# Substitutions in a nanobody against a bacterial ABM domain protein

The surface this nanobody covers is a patch of helices and connecting loops on a bacterial ABM domain-containing protein. The patch is rich in alanine, with some proline and threonine and a few larger polar side chains. Every structure and binding effect described here is computed, not measured.

Target sequence: MPSAVEITTFRLTPGLTLDAFIAANADIDPWLQTQPGFISRHICLREDGVVVDMLLWDSVEAGHRAANGVTTEMAASPVHAAIDQSTVTWTIAEARHVVIRR

Starting nanobody (VHH, 120 residues): EVQLVESGGGLVQPGRSLTLSCAASGFTGDIGWMGWYRQAPGKQRELVAAISDARKLYIDSVRGRFTISRDNAKNSIYLQMNSLRPEDTALYYCARGQFGDNPFSGKYYWGQGTQVTVSS

Folding the sequences together gives this model.
Amino acid sequence: MPSAVEITTFRLTPGLTLDAFIAANADIDPWLQTQPGFISRHICLREDGVVVDMLLWDSVEAGHRAANGVTTEMAASPVHAAIDQSTVTWTIAEARHVVIRR
Amino acid sequence: EVQLVESGGGLVQPGRSLTLSCAASGFTGDIGWMGWYRQAPGKQRELVAAISDARKLYIDSVRGRFTISRDNAKNSIYLQMNSLRPEDTALYYCARGQFGDNPFSGKYYWGQGTQVTVSS
Repeated sequence: MPSAVEITTFRLTPGLTLDAFIAANADIDPWLQTQPGFISRHICLREDGVVVDMLLWDSVEAGHRAANGVTTEMAASPVHAAIDQSTVTWTIAEARHVVIRR
Repeated sequence: EVQLVESGGGLVQPGRSLTLSCAASGFTGDIGWMGWYRQAPGKQRELVAAISDARKLYIDSVRGRFTISRDNAKNSIYLQMNSLRPEDTALYYCARGQFGDNPFSGKYYWGQGTQVTVSS
């Protein structure tokens, strides 16, 4: 049962498509599968061109630990070069109400 | 002292090739990713290619024409640019990322740039 929602929004560098960015996550996805508390990841594109990267975690603490790991353990990933860092917004919050389809 | 030094730019005719080089020095800790960006007059700086270990990332407009490579012993990266077009004309910068205390507020180190001009 998810207890935390992590949301990151950003723009990609000009000229890079969302599909190319998703393919570049070939090193991140298996690393996420090993992270304690990881539940799911959804990468979306808003109509205004902003990427929304949403993750669900067992706890806020698990999300914080993994976020630190993405800039340490996965610091070498080329996906970091694809993000316009000046546009990044990051938040994680406890889920206080959850409804899951029966 | 942290430095990134680019070289290899020049004036070439369309269809020709150039190789850019970037030597990095003064960095401590693990080498993360490094990459090439370019900025044409009146445009935003854009990624061209990035590399870490053996993984490479290219923007669509250069895929199949440009090749990024890395020599870890020399702490250097290279950009082989084949089949050059006028739209590749830009100031090309070498870059390396470094992350701060916030995992999503990284700092980039930049070289001074090397000019590539593709013109008849």

In the starting model, the binder's CDR1 lies against target H80 and A81, and its CDR2 spans target D27, A76 and P78. CDR3 reaches across target T71, A75 and H80 and out to W90, while the framework meets target T13, P14 and A81. Each step modifies the incumbent, meaning the best design so far, and is compared with it.

## Step 1: F99W+G106K

According to the prediction, F99W+G106K makes the binder worse at holding the target. Both positions are in CDR3. Binder F99 rests on target T71, A75 and H80, while binder G106 only grazes target Q85.

The substitutions enlarge an aromatic ring and replace a flexible glycine with a long, charged side chain. The variant has no reliably modelled position on the target, so the contacts cannot show which is responsible. The starting design remains the incumbent.

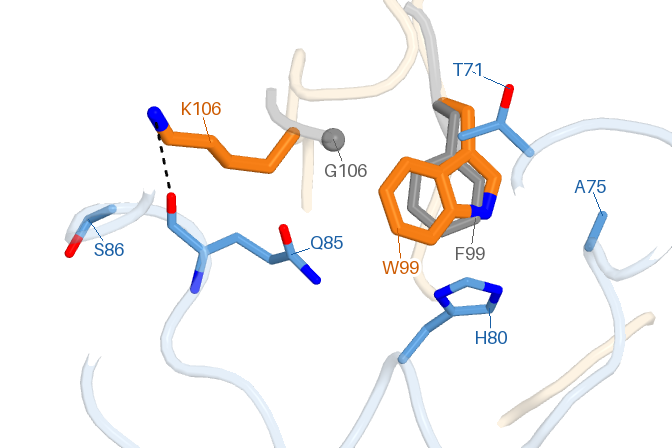
F99W+G106K near target T71, A75, H80 and Q85, with old side chains in gray, new ones in orange and target residues in blue. The close-ups each come from a single predicted structure, whose polar contacts are dashed; the text follows the consensus of the predictions, so the two can differ.

## Step 2: S52K+F104M

In this binder, S52K+F104M is predicted to reduce binding. Binder S52 in CDR2 sits against target A76 and hydrogen bonds to its backbone. Binder F104 in CDR3 lies on target T8, V88 and W90.

Lysine may be too long for the serine's space, and methionine lacks the flat ring that suits a tryptophan neighbor. Both explanations are guesses, since the variant's placement is uncertain. Neither substitution is kept.

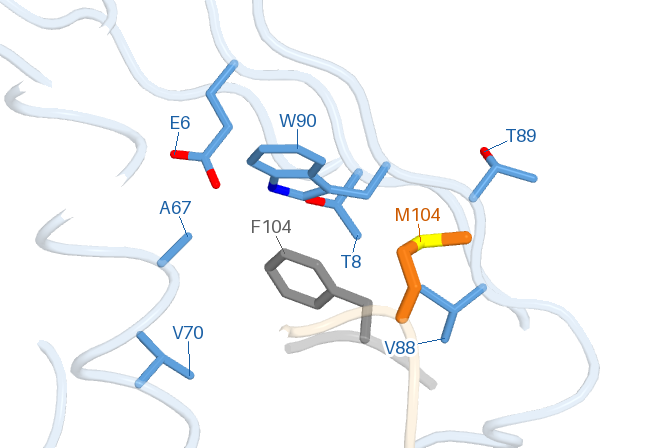
F104M with target residues including T8, V88 and W90.

## Step 3: R55L

R55L is flagged for a possible loss of predicted affinity. Binder R55 in CDR2 forms a salt bridge with target D27, hydrogen bonds to the backbone of target A24, and lies against target D27 and P78.

Leucine can make neither polar interaction, and no trustworthy complex emerges. In the starting design, its nonpolar surface apparently does not make up for what is removed. The incumbent stays.

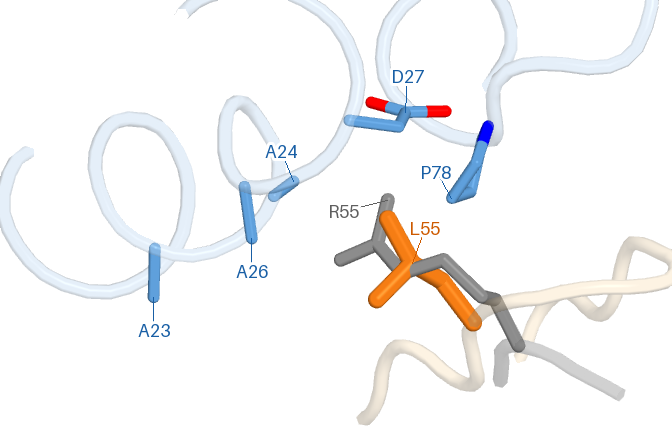
R55L beside target A24, A26, D27 and P78.

## Step 4: W33Y+F99W

Under W33Y+F99W, the computed affinity moves sharply downward. Binder W33 in CDR1 covers target H80 and A81, and binder F99 in CDR3 also touches that histidine.

Shrinking one ring while enlarging the other may spoil the fit around target H80, but there is no dependable model of the complex to confirm it. The pair is dropped.

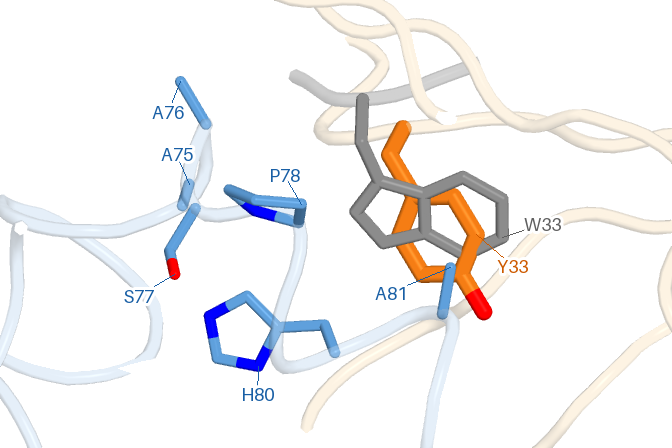
W33Y near target A76, P78, H80 and A81.

## Step 5: G97M+F99W

The prediction has G97M+F99W making the binder better at holding the target. In CDR3, binder G97 has no lasting target contact, whereas M97 reaches target Q85. Binder W99 covers target T71, A75 and H80, as the phenylalanine does. The backbone hydrogen bond from framework L47 to target T13 is lost.

Methionine plausibly fills space that glycine leaves empty. F99W also appears in two losing pairs, so its partner seems to matter, but neither substitution is tested alone here. Both enter the new incumbent.

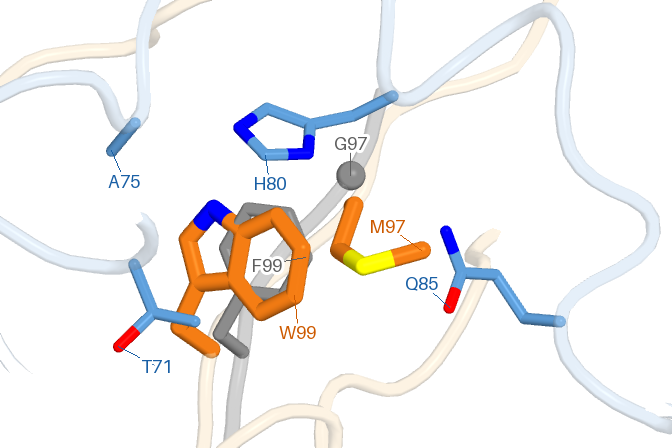
G97M+F99W with target T71, A75, H80 and Q85.

## Step 6: W33L

In this binder, W33L boosts modelled binding. In the incumbent, the CDR1 tryptophan touches target A76, H80 and A81. Leucine keeps H80 and A81 and exchanges A76 for P78.

Elsewhere, binder L47 regains its hydrogen bond to target T13, binder L57 reaches target A82, and binder W99 hydrogen bonds to the backbone of target A75. Binder Y108 loses its hydrogen bond to target I83 and its contact with target Q85. A compact aliphatic side chain probably lets the surrounding residues settle better on this alanine and proline surface. W33L is carried forward.

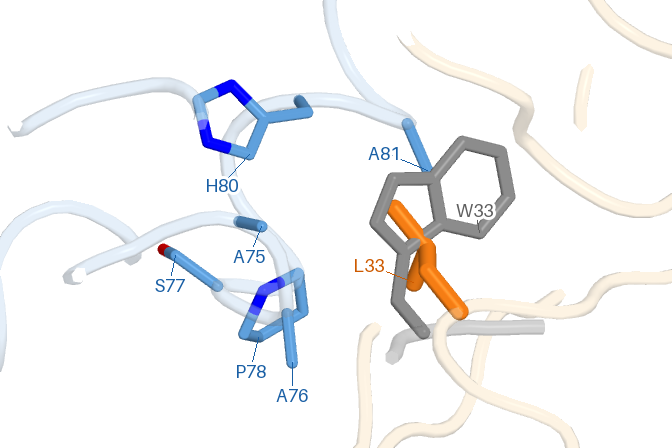
W33L against target A76, P78, H80 and A81.

## Step 7: L33Y+N102E

The flag on L33Y+N102E is a possible large loss of predicted affinity. Binder L33 in CDR1 sits on target P78, H80 and A81, while binder N102 in CDR3 has no consistent partner.

The variant cannot be placed with confidence. Tyrosine at position 33 now features in two large losses, which suggests that its rigid ring and hydroxyl fit poorly. Each case includes another substitution, however, and the new negative charge could contribute here. The incumbent is unchanged.

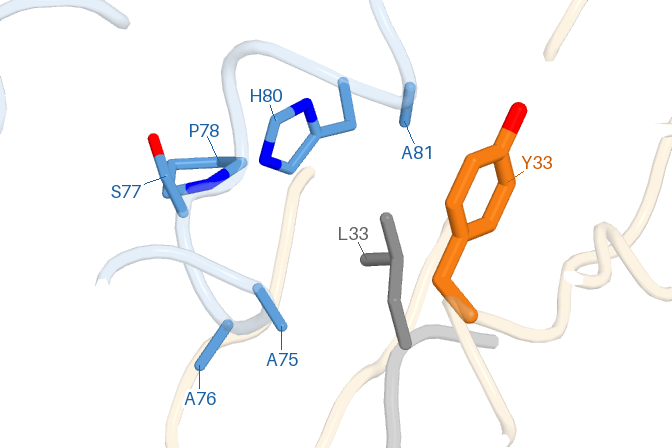
L33Y beside target P78, H80 and A81.

## Step 8: R55Y

Under R55Y, the expected affinity moves downward. Tyrosine at this CDR2 position keeps the packing against target D27 and P78 but cannot form arginine's salt bridge with D27.

The ring gains no new neighbors, so it seems to give up a charge pairing for nothing in return. The incumbent keeps R55.

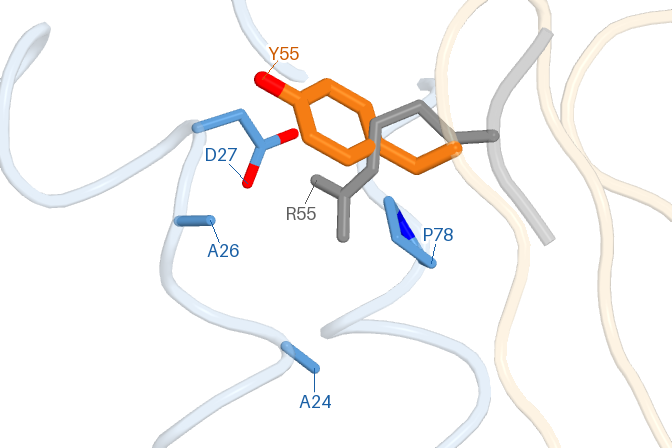
R55Y near target A24, A26, D27 and P78.

## Step 9: G106K

According to the prediction, G106K weakens the binder's hold on the target. The lysine in CDR3 makes real contact with target Q85, which glycine only brushes.

The framework loses ground, though. Binder Y37 and L47 give up their hydrogen bonds to target A81 and T13, respectively, and binder E46 leaves target P14. The local gain may come with a shift that costs more elsewhere. The variant is set aside.

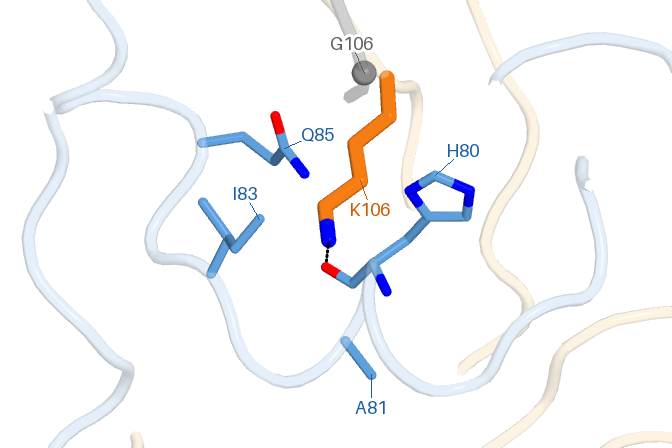
G106K with target H80, A81, I83 and Q85.

## Step 10: R55L+G106K

In this binder, R55L+G106K is predicted to boost binding. Binder L55 in CDR2 gives up the salt bridge but stays on target D27 and P78 and adds target A26. Binder K106 in CDR3 now hydrogen bonds to the backbone of target H80.

Binder L57 gains target L16 and A20, and framework D60 forms a backbone-to-backbone hydrogen bond with target G15. Meanwhile, binder Y37 loses its bond to target A81, and binder Q44 and E46 leave target P14.

Each substitution loses when tried alone, R55L on the starting design and G106K on this same incumbent. This variant differs from that of step 9 only by R55L, so leucine helps once K106 is present. A likely reading is that the pair supports a slightly different seating, with CDR2 closer to the target's nonpolar surface. Both join the incumbent.

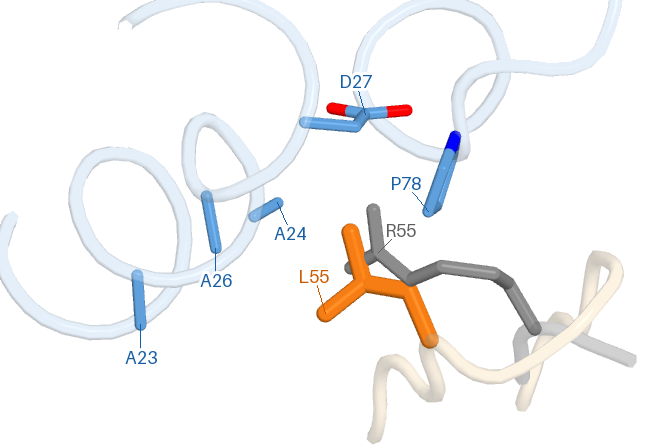
R55L among target A23, A24, A26, D27 and P78.

## Step 11: L33W+M97G

L33W+M97G draws a flag for a possible steep drop in computed affinity. Both substitutions restore starting residues. In the incumbent, binder L33 in CDR1 lies on target A76, S77 and P78, and binder M97 in CDR3 lies on target H80.

The reversal may crowd the first site while emptying the second. That agrees with steps 5 and 6, although the variant has no reliable placement and the two effects cannot be separated. L33 and M97 stay.

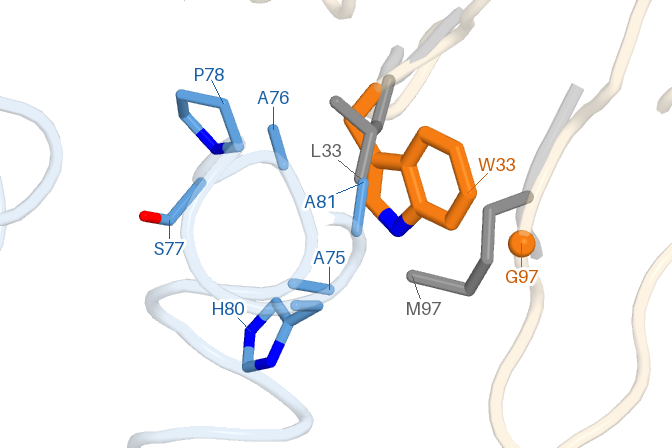
L33W+M97G near target A76, S77, P78 and H80.

## Step 12: A50I+S52L

Under A50I+S52L, the modelled affinity falls a long way. In CDR2, binder A50 scarcely reaches target A81, and binder S52 rests on target A76.

Both replacements are bulky and branched, and the model finds no convincing way to seat them. Crowding at either position is a reasonable inference, since a light contact need not mean there is room to spare. Neither is kept.

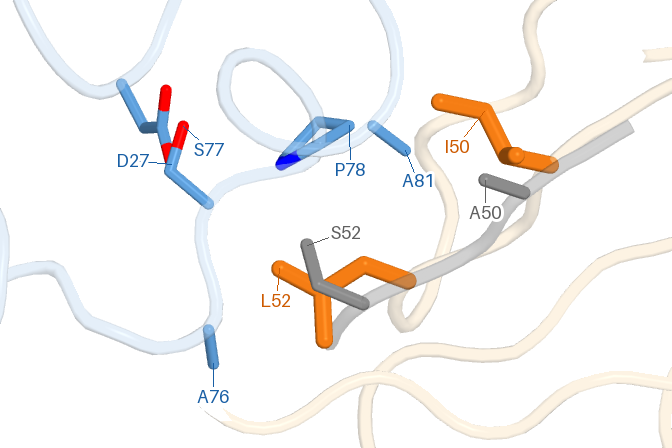
A50I+S52L with target D27, A76, P78 and A81.

## Step 13: L55Y+K106R

By the prediction, L55Y+K106R makes the binder far worse at holding the target. Binder Y55 in CDR2 touches target A26, D27 and P78, just as leucine does. Binder R106 in CDR3 keeps the hydrogen bond to the backbone of target H80 and adds packing against target H80 and Q85.

The only contact lost is between binder L57 and target A20, so the contacts do not explain a drop this large. The incumbent retains L55 and K106.

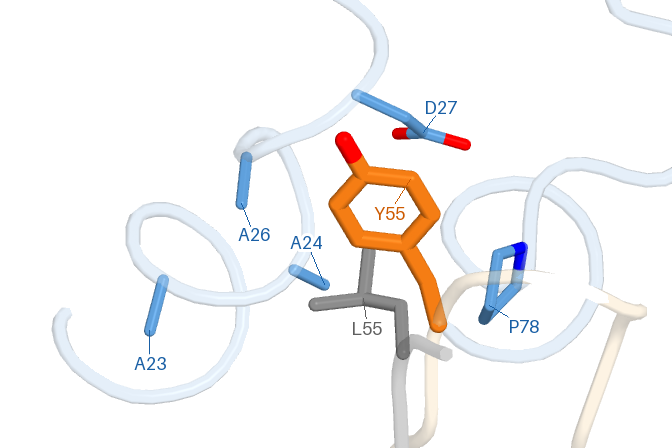
L55Y beside target A24, A26, D27 and P78.

## Step 14: S52G

In this binder, S52G is expected to boost binding. The CDR2 serine leans on target A76, though without the hydrogen bond it makes in the starting design. Glycine only skims target A76 and P78.

No substantial new contact accounts for the gain. Removing the side chain may relieve crowding or let the loop bend more comfortably, which would fit the losses of the pairs containing lysine or leucine here. S52G enters the incumbent.

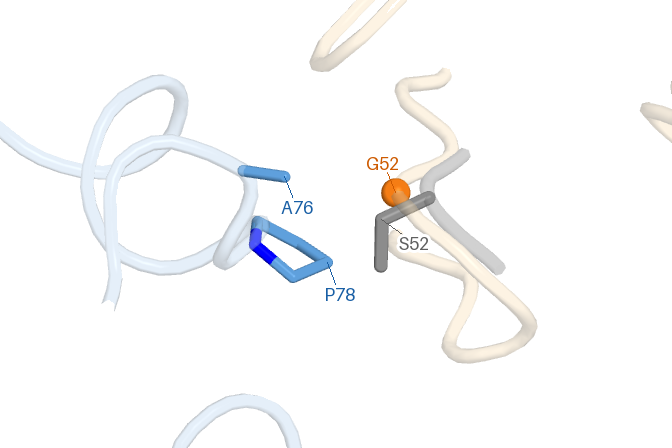
S52G next to target A76 and P78.

## Step 15: D53R

D53R is flagged as possibly making no difference to predicted affinity. At this CDR2 position, aspartate and arginine alike make only glancing contact with target A76.

That a charge reversal matters so little suggests the side chain points mostly into solvent. The incumbent keeps D53.

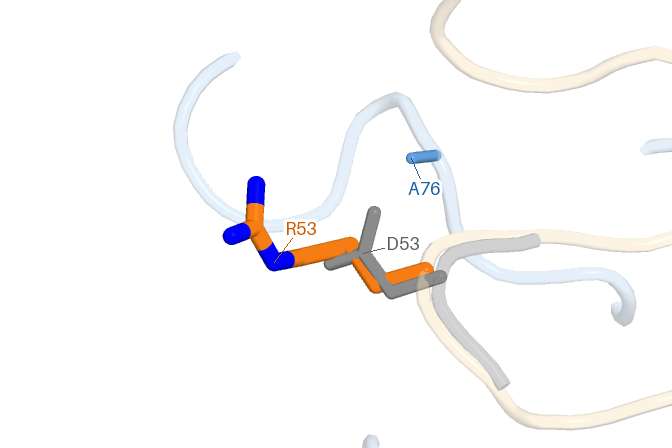
D53R near target A76.

## Step 16: L33I+L57I

Under L33I+L57I, the computed affinity moves steeply downward. Binder I33 in CDR1 keeps target A76, S77 and P78 and adds H80. Binder I57 in CDR2 keeps target P78, A81 and A82 and gains A24, but loses L16 and A20.

Isoleucine has the same volume as leucine but branches closer to the backbone, which alters its reach and preferred conformations. The lost reach at position 57 is a plausible cause, though position 33 cannot be excluded. The pair is rejected.

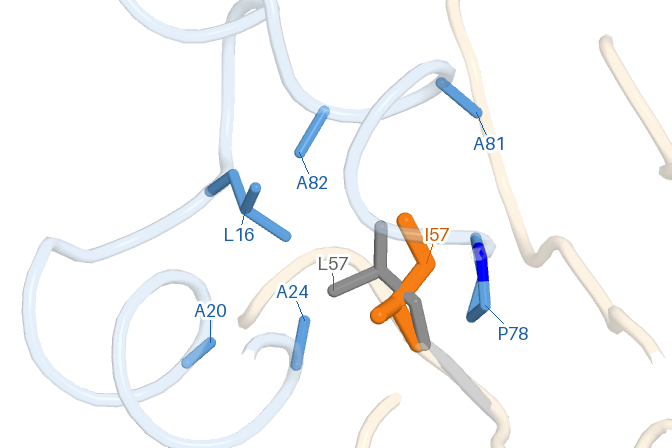
L57I with target L16, A20, A24, P78, A81 and A82.

## The resulting design

The best design is the incumbent from step 14, carrying W33L+S52G+R55L+G97M+F99W+G106K. It is predicted to bind far better than the start, and its interface is modelled with confidence.

Final sequence: EVQLVESGGGLVQPGRSLTLSCAASGFTGDIGLMGWYRQAPGKQRELVAAIGDALKLYIDSVRGRFTISRDNAKNSIYLQMNSLRPEDTALYYCARMQWGDNPFSKKYYWGQGTQVTVSS

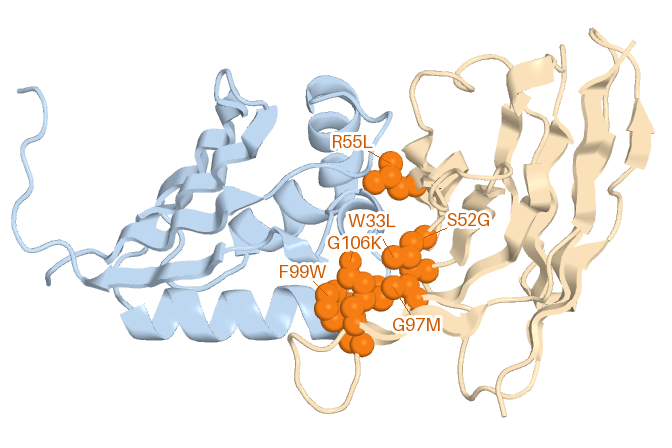
The whole final complex, with the target in pale blue, the binder in pale orange and the side chains that differ from the start as orange spheres.

## What this target wants from a binder

The predictions favor leucines at binder positions 33, 55 and 57, clustered around target P78. From there, L33 extends to target A76 and S77, L55 to target A24, A26 and D27, and L57 to target L16, A20, A81 and A82. Nearby, they favor glycine at binder position 52, while the charge at position 53 seems to matter little.

Around target H80, the favored CDR3 offers a flexible nonpolar side chain in M97, a broad aromatic ring in W99 and a hydrogen bond donor in K106. These arrive in pairs, M97 with W99 and K106 with L55, and are best carried over that way. Binder L47 on target A81, together with binder I59 and D60 along target G15 to T17, completes the interface.

The predictions disfavor tryptophan at binder position 33 and tyrosine at 55. On the evidence of paired substitutions only, they also argue against tyrosine at 33, added bulk at 50 and 52, and swapping the leucines at 33 and 57 for isoleucine.